The target is a WYL domain-containing protein from Eubacteriales: MVNYFLKASLERNQPITIIYMKDDEITERNIKVFEINNGNVKAFCFLRNQNRIFKIKNILSASFSQNGYKIAK

The starting binder is a nanobody, numbered sequentially along its chain: QVQLQESGGGLVQAGGSLRLSCAASGRTDSTYLYGWFRQAPGTEREFVAAIRVSGGRTYYADSVKGRFTISIDKAKNTVYLQMNSLKPEDTAVYYCAADVSRSYDHSRTYWGQGTQVTVSS

Backbone model:
Amino acid sequence: MVNYFLKASLERNQPITIIYMKDDEITERNIKVFEINNGNVKAFCFLRNQNRIFKIKNILSASFSQNGYKIAK
Amino acid sequence: QVQLQESGGGLVQAGGSLRLSCAASGRTDSTYLYGWFRQAPGTEREFVAAIRVSGGRTYYADSVKGRFTISIDKAKNTVYLQMNSLKPEDTAVYYCAADVSRSYDHSRTYWGQGTQVTVSS
């Protein structure tokens, strides 16, 4: 349930792991969602150490991150 | 730089089981993620499952969770998809995918040629 985890990440300030696909490229990313709007997610991407925008339709799987990712307040 | 060959597809009755294999060759030492996708005629390619090479963490589409299991034999560079409780709607060409270099933003994904799975009622 991708939408559940996106909302949970946003509301609980909690990292999630996504499987993401764009242009036939699959990736695994750990992110913390801070905005959900019009089919888009704005999130901090731990791999790139920067904010990114992900299209919800391209998020193939979402789950809570297993590793302890820390978000500075 | 990575070649993928799927096998194990075929015709099976609903409720049956099938195991797909994906043999990876070439420069596989940078591969961090393997996945299975499927495509039925007239539909978009659908995510089925993925496995992270390091640690073996697995990911599943909701439609297959509890029925399909992805696994990896690292020594053979082979990824498996065990498909149980098959349904006619699982009928598709199944594709293996491999993604390399998680450490760089420039990931590259390689795809296999596909293997047909047909589930009859």

Every structure and binding outcome here comes from prediction, not measurement.

In the R57S/Y59S/D105E/S107L variant, predicted recognition of the target is far poorer. In the starting binder's CDR2, R57 hydrogen-bonds to target T17, S63 and the F64 backbone, while Y59 lies against target T17 and I19 and hydrogen-bonds to E28. Serines are probably too short to do the same, but the variant has no reliable pose, and the CDR3 mutations may contribute.

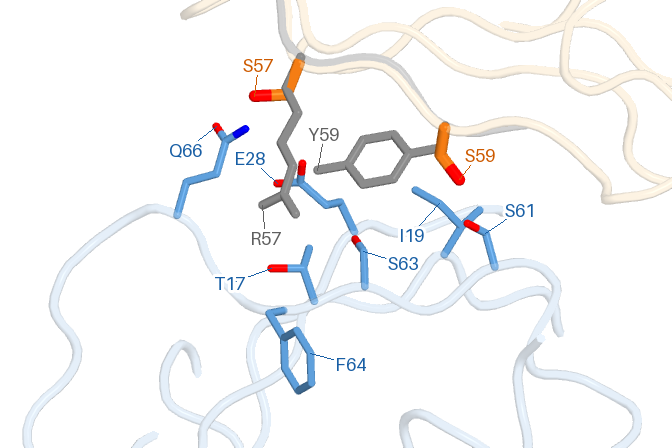
Y59S/R57S overlaid on the earlier pose near target T17, I19, E28 and S63, with old side chains gray, new ones orange and target residues blue. These views use one predicted model apiece and draw its polar contacts as dashes; the description keeps to bonds found in a majority of the models.

After L33H/R102L/D105N/T109N, the predicted affinity for the target is much lower. Binder L33, in CDR1, normally nestles against target I19, I26, T27 and E28, and T109, in CDR3, hydrogen-bonds to target E25 and the I26 backbone. Binder R102 and D105 make little contact, so the other mutations are likelier causes, though the variant cannot be placed with confidence.

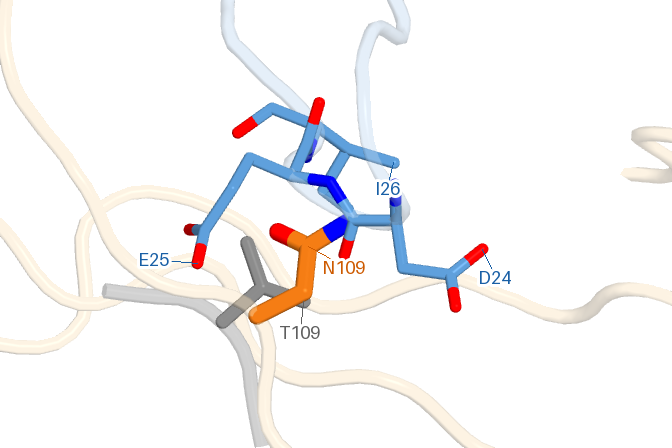
T109N overlaid on the earlier pose beside target D24, E25 and I26.

The Y59L/Y104F/T109I variant is predicted to bind far less tightly than the running best. Each mutation removes a hydroxyl. Binder Y104 only grazes target R29, but Y59 and T109 hydrogen-bond to the target strand carrying E25 and E28. Nonpolar side chains there plausibly lose those bonds, although the new contacts are uncertain.

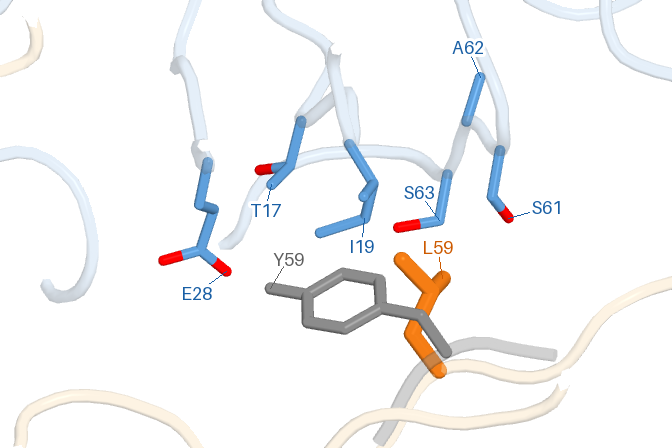
Y59L with target T17, I19, E28 and S61 to S63.

The next trial is L33K/R57Q/D99Y/T109H. Predicted affinity for the target: greatly worsened. Lysine brings a charge to the hydrophobic contact with target I19 and I26, bulky rings replace small residues beside target E25, and the arginine that reaches target T17 and S63 is gone. No dependable pose emerges, and these effects cannot be separated.

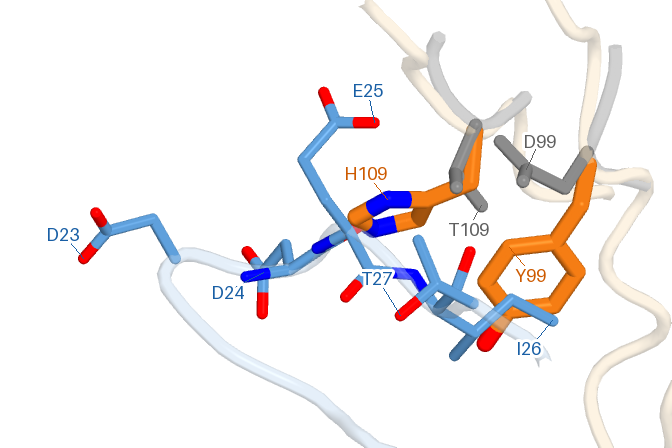
T109H/D99Y overlaid on the earlier pose along target D23 to T27.

With the running best as the baseline, L33M/R52H/R102Y/S107M sharply lowers predicted affinity. Binder R52, in CDR2, forms a salt bridge with target E28 that a shorter, mostly neutral histidine is unlikely to keep. Methionine also reshapes the contact with target I19 and I26. With the binding mode unresolved, no single mutation can be blamed.

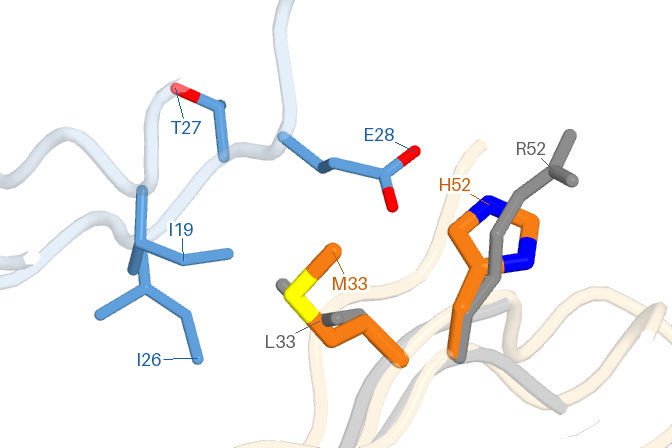
L33M/R52H overlaid on the earlier pose near target I19, I26, T27 and E28.

Predicted binding verdict for A50L in the binder: worsened. This CDR2 alanine only brushes target I19. Leucine packs against it, but binder L33 loses its hold on target I19 and I26, and framework F47 also leaves I19. The larger side chain seems to crowd out its neighbours, and new CDR3 contacts with target I26 and L47 do not compensate.

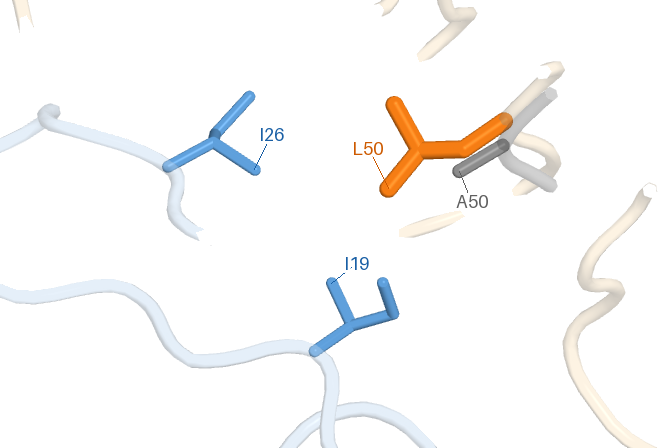
A50L with target I19 and I26.

In the T31I variant, predicted recognition of the target is better. This CDR1 position makes no stable contact with the target as either threonine or isoleucine, so direct contacts do not explain the gain. T31I is carried forward in the running best.

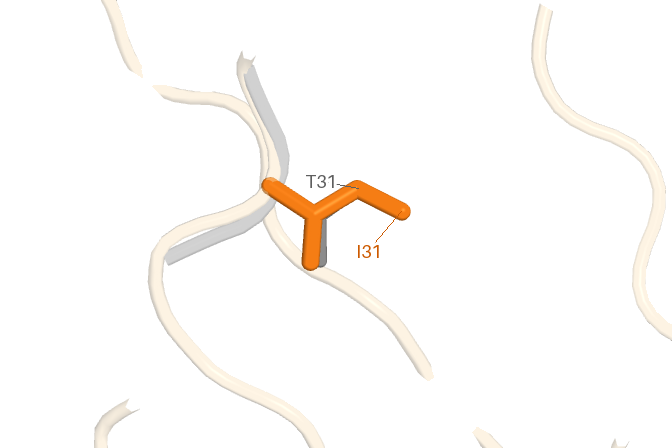
T31I, with no target residue close enough to draw.

After D105T, the predicted affinity is about the same. In the model of the running best, binder D105 in CDR3 forms a salt bridge with target R48, whereas threonine only skims that arginine. The bridge appears to be worth little, as is common for ion pairs on flexible loops. The running best keeps D105.

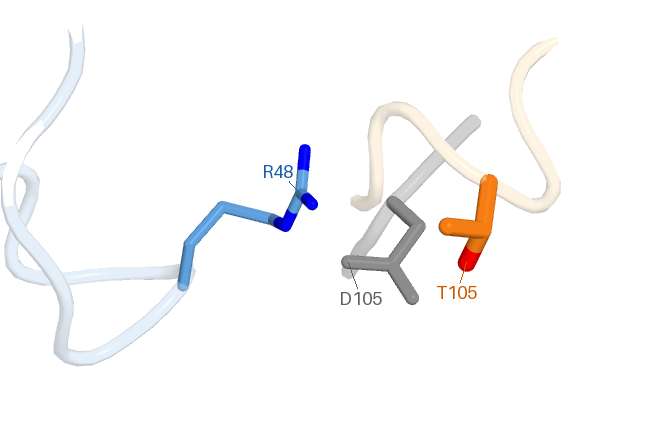
D105T beside target R48.

The R57N/D99L/Y104L variant is predicted to bind much less tightly than the running best. D99L removes a negative charge near target E25, which in principle relieves repulsion. However, R57N shortens the side chain that reaches target T17, S63 and F64, and Y104L removes a ring now resting on target L47 and R48. There is no trustworthy pose to show which matters.

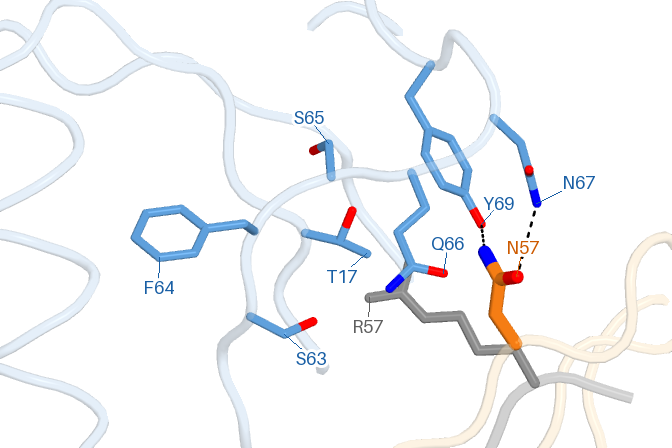
R57N near target T17, S63, F64 and Q66.

Next comes R57H/Y59Q/D105L/T109V. Predicted affinity for the target: greatly worsened. Glutamine takes away the aromatic surface over target I19, and valine has threonine's shape without a hydroxyl to offer target E25. Both are plausible costs, but the binder's partners for target S63 and R48 change too, and the variant's placement is uncertain.

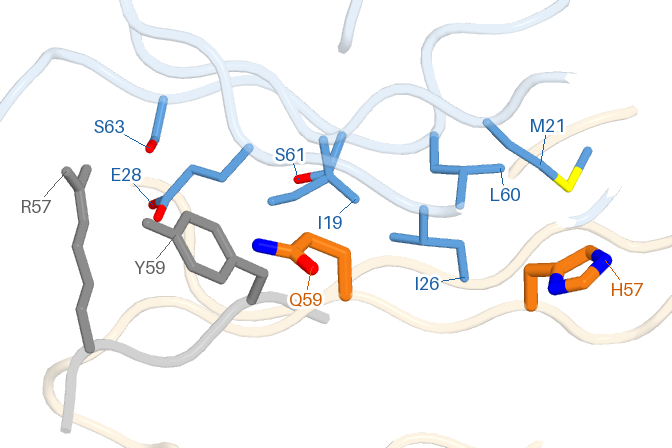
Y59Q/R57H with target I19, E28, S61 and S63.

Against the running best, Y32S/R52K/A97I lowers predicted affinity by a wide margin. Lysine keeps the salt bridge to target E28, and isoleucine in CDR3 adds packing against target I26. However, the hydrogen bond from binder Y32 to the target E28 backbone disappears, and binder L33 pulls away from target I26, T27 and E28. A loosened CDR1 may account for the drop.

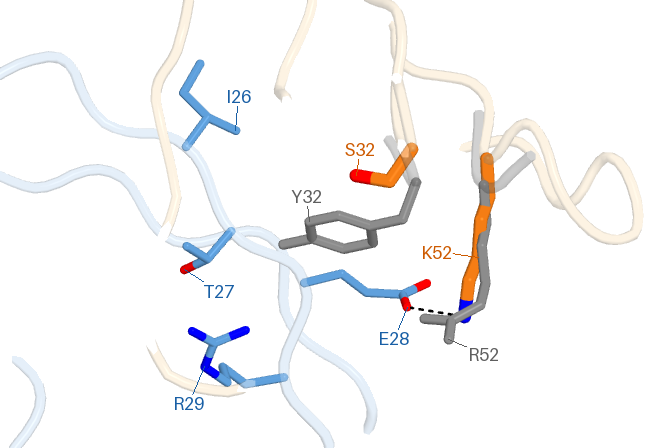
R52K/Y32S along target I26 to R29.

Predicted binding verdict for Y59W/D99I/Y104I/D105E: much worsened. Tryptophan still covers target T17 and I19 but trades the hydrogen bond to E28 for one to S63. The isoleucines preserve packing on target I26, L47 and R48, while glutamate drops the bridge to R48. Binder L33 also loses target I19, I26 and T27, which may outweigh the contacts that the framework gains with target M1 and I26.

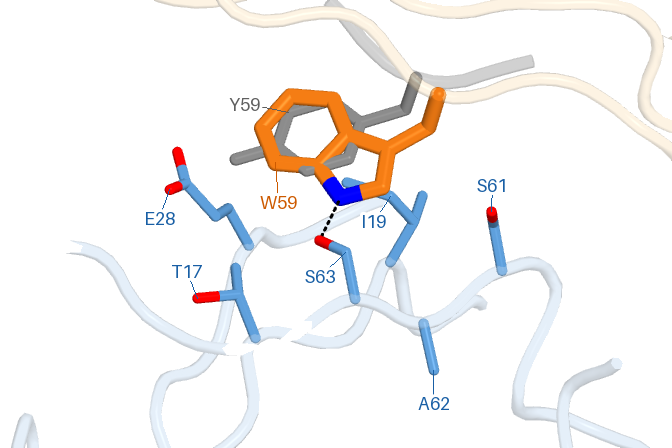
Y59W with target T17, I19, E28, S61 and S63.

In the Y59E/S107L/R108G variant, predicted recognition is far poorer. Y59E puts a negative charge where tyrosine hydrogen-bonds to target E28, so repulsion and lost packing are likely. Binder R108 bonds to target E25 through its backbone, which glycine could make too flexible, and S107L adds bulk near the same strand. The model settles on no clear pose to test these ideas.

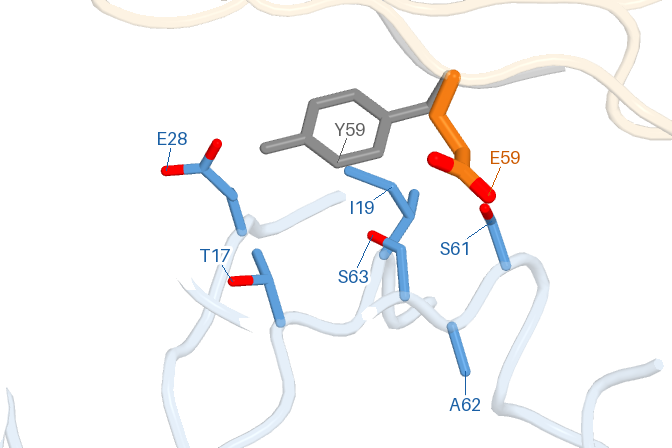
Y59E overlaid on the earlier pose near target T17, I19 and E28.

After L33I/A50E/Y104E, the expected affinity is much lower. Glutamates now occupy a spot beside hydrophobic target I19 and the place of a ring lying on target L47 and R48. Burying a charge at binder position 50 could be costly, as could the altered branching at 33, but the new contacts cannot be read reliably.

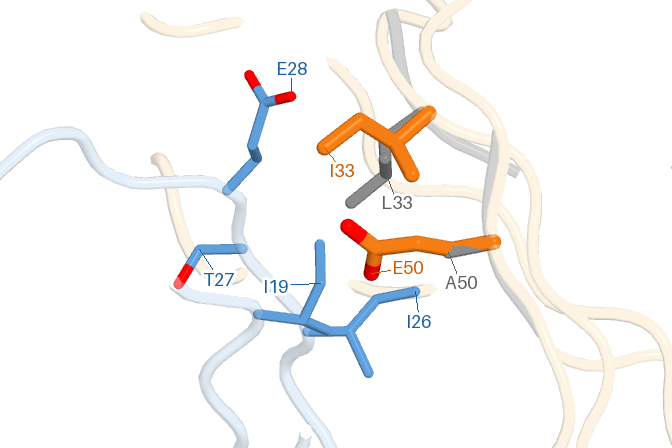
L33I/A50E overlaid on the earlier pose near target I19 and I26 to E28.

The G55D/R57H/T109S variant is predicted to bind more tightly than the running best. Serine keeps threonine's hydrogen bonds to target E25 and the I26 backbone. Histidine retains the bond to target S63 and gives up T17 and F64, so arginine's wider reach appears dispensable. Binder D55 makes no lasting contact, and Y59 shifts its packing from target T17 to S61. The contacts do not single out a cause, and all three mutations are carried forward.

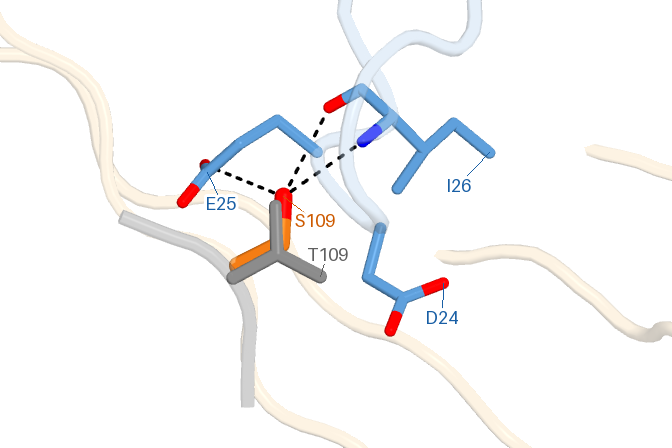
T109S beside target D24, E25 and I26.

The next trial is R52K/D99G/D105E. Predicted affinity for the target: worsened. Lysine again pairs with target E28, but lacks the packing and hydrogen bond that binder R52 makes with target Y69 in the running best. Glycine removes the like charge near target E25 along with most of the packing on I26, and glutamate does not engage target R48. Binder L33 also slips off target E28, so several losses may add up.

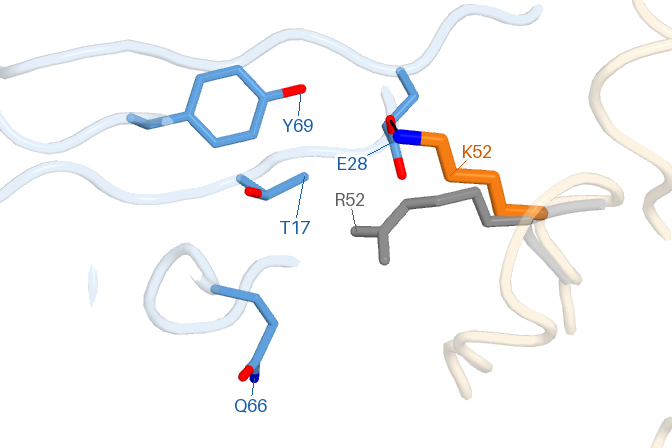
R52K with target T17, E28, Q66 and Y69.

With the running best as the baseline, L33N greatly lowers predicted affinity. Asparagine is close to leucine in size but polar, and the variant has no convincing pose. This single mutation suggests that the binder depends on leucine's hydrophobic fit against target I19 and the I26 to E28 stretch, in line with earlier setbacks in which that packing loosens.

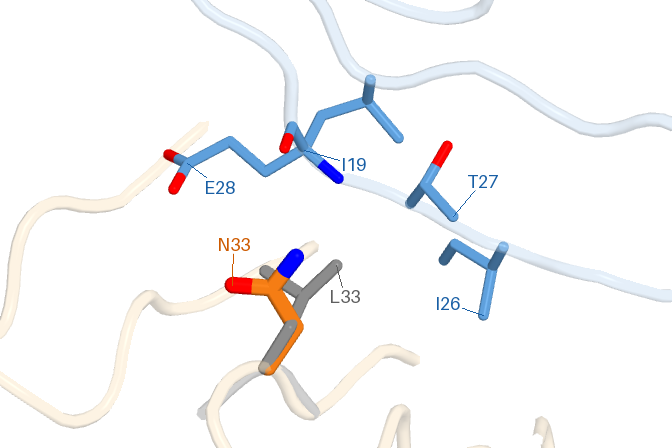
L33N overlaid on the earlier pose near target I19, I26, T27 and E28.

Predicted binding verdict for R102L/Y104R/D105T/H106S: improved. Binder positions 102 and 106 have no steady partner before or after, and 104 only grazes target L47 either way. Threonine at 105 gives up the salt bridge to target R48, already seen to be expendable. No new contact explains the gain, which might come from the shape of CDR3. All four mutations join the running best.

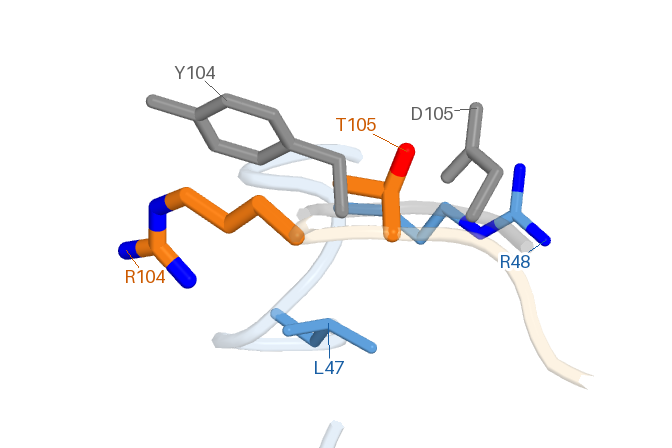
Y104R/D105T beside target L47 and R48.

In the R52Y variant, predicted recognition of the target is far poorer. Binder R52 lies against target E28 and pairs with its charge, which tyrosine cannot do. No reliable pose is found, so the lost salt bridge and a poorly fitting ring both remain possible causes. The running best keeps R52.

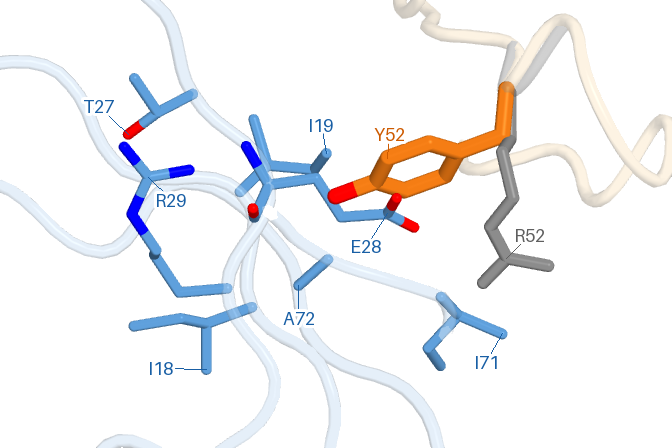
R52Y overlaid on the earlier pose near target I19, T27, E28 and R29.

The best design overall carries T31I/G55D/R57H/R102L/Y104R/D105T/H106S/T109S and is predicted to bind far better than the start: QVQLQESGGGLVQAGGSLRLSCAASGRTDSIYLYGWFRQAPGTEREFVAAIRVSDGHTYYADSVKGRFTISIDKAKNTVYLQMNSLKPEDTAVYYCAADVSLSRTSSRSYWGQGTQVTVSS

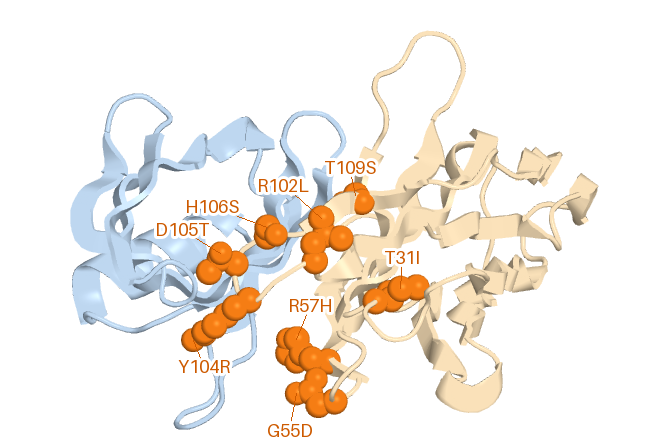
The final complex, with the target pale blue, the binder pale orange and side chains that differ from the start as orange spheres.

The predictions favor a binder that covers the target's hydrophobic strand residues I19, M21, I26 and L60 and supplies polar partners for D24, E25 and E28. The clearest preferences, each backed by a single mutation, are leucine at binder position 33, arginine at 52 facing target E28, and a small residue at 50.

Combined mutations give less direct support for tyrosine at binder position 59, which covers target I19 and bonds to E28, and at 32, which bonds to the E28 backbone. They also point to serine or threonine at 109 beside target E25, while histidine suffices at 57 for target S63. In the binder's framework, F37, F47 and W111 together cover target M21, I26 and L60, and R45 pairs with target D24, though none of these is varied.

The predicted gains come with changes at the edge of the interface or away from it, and with a conservative swap at 109, all leaving the central contacts in place. The predictions argue against polar or charged residues facing target I19 and I26 from positions 33 and 50, against giving up the partners of target E25 and E28, and against bulk that wins a local contact at the expense of binder L33.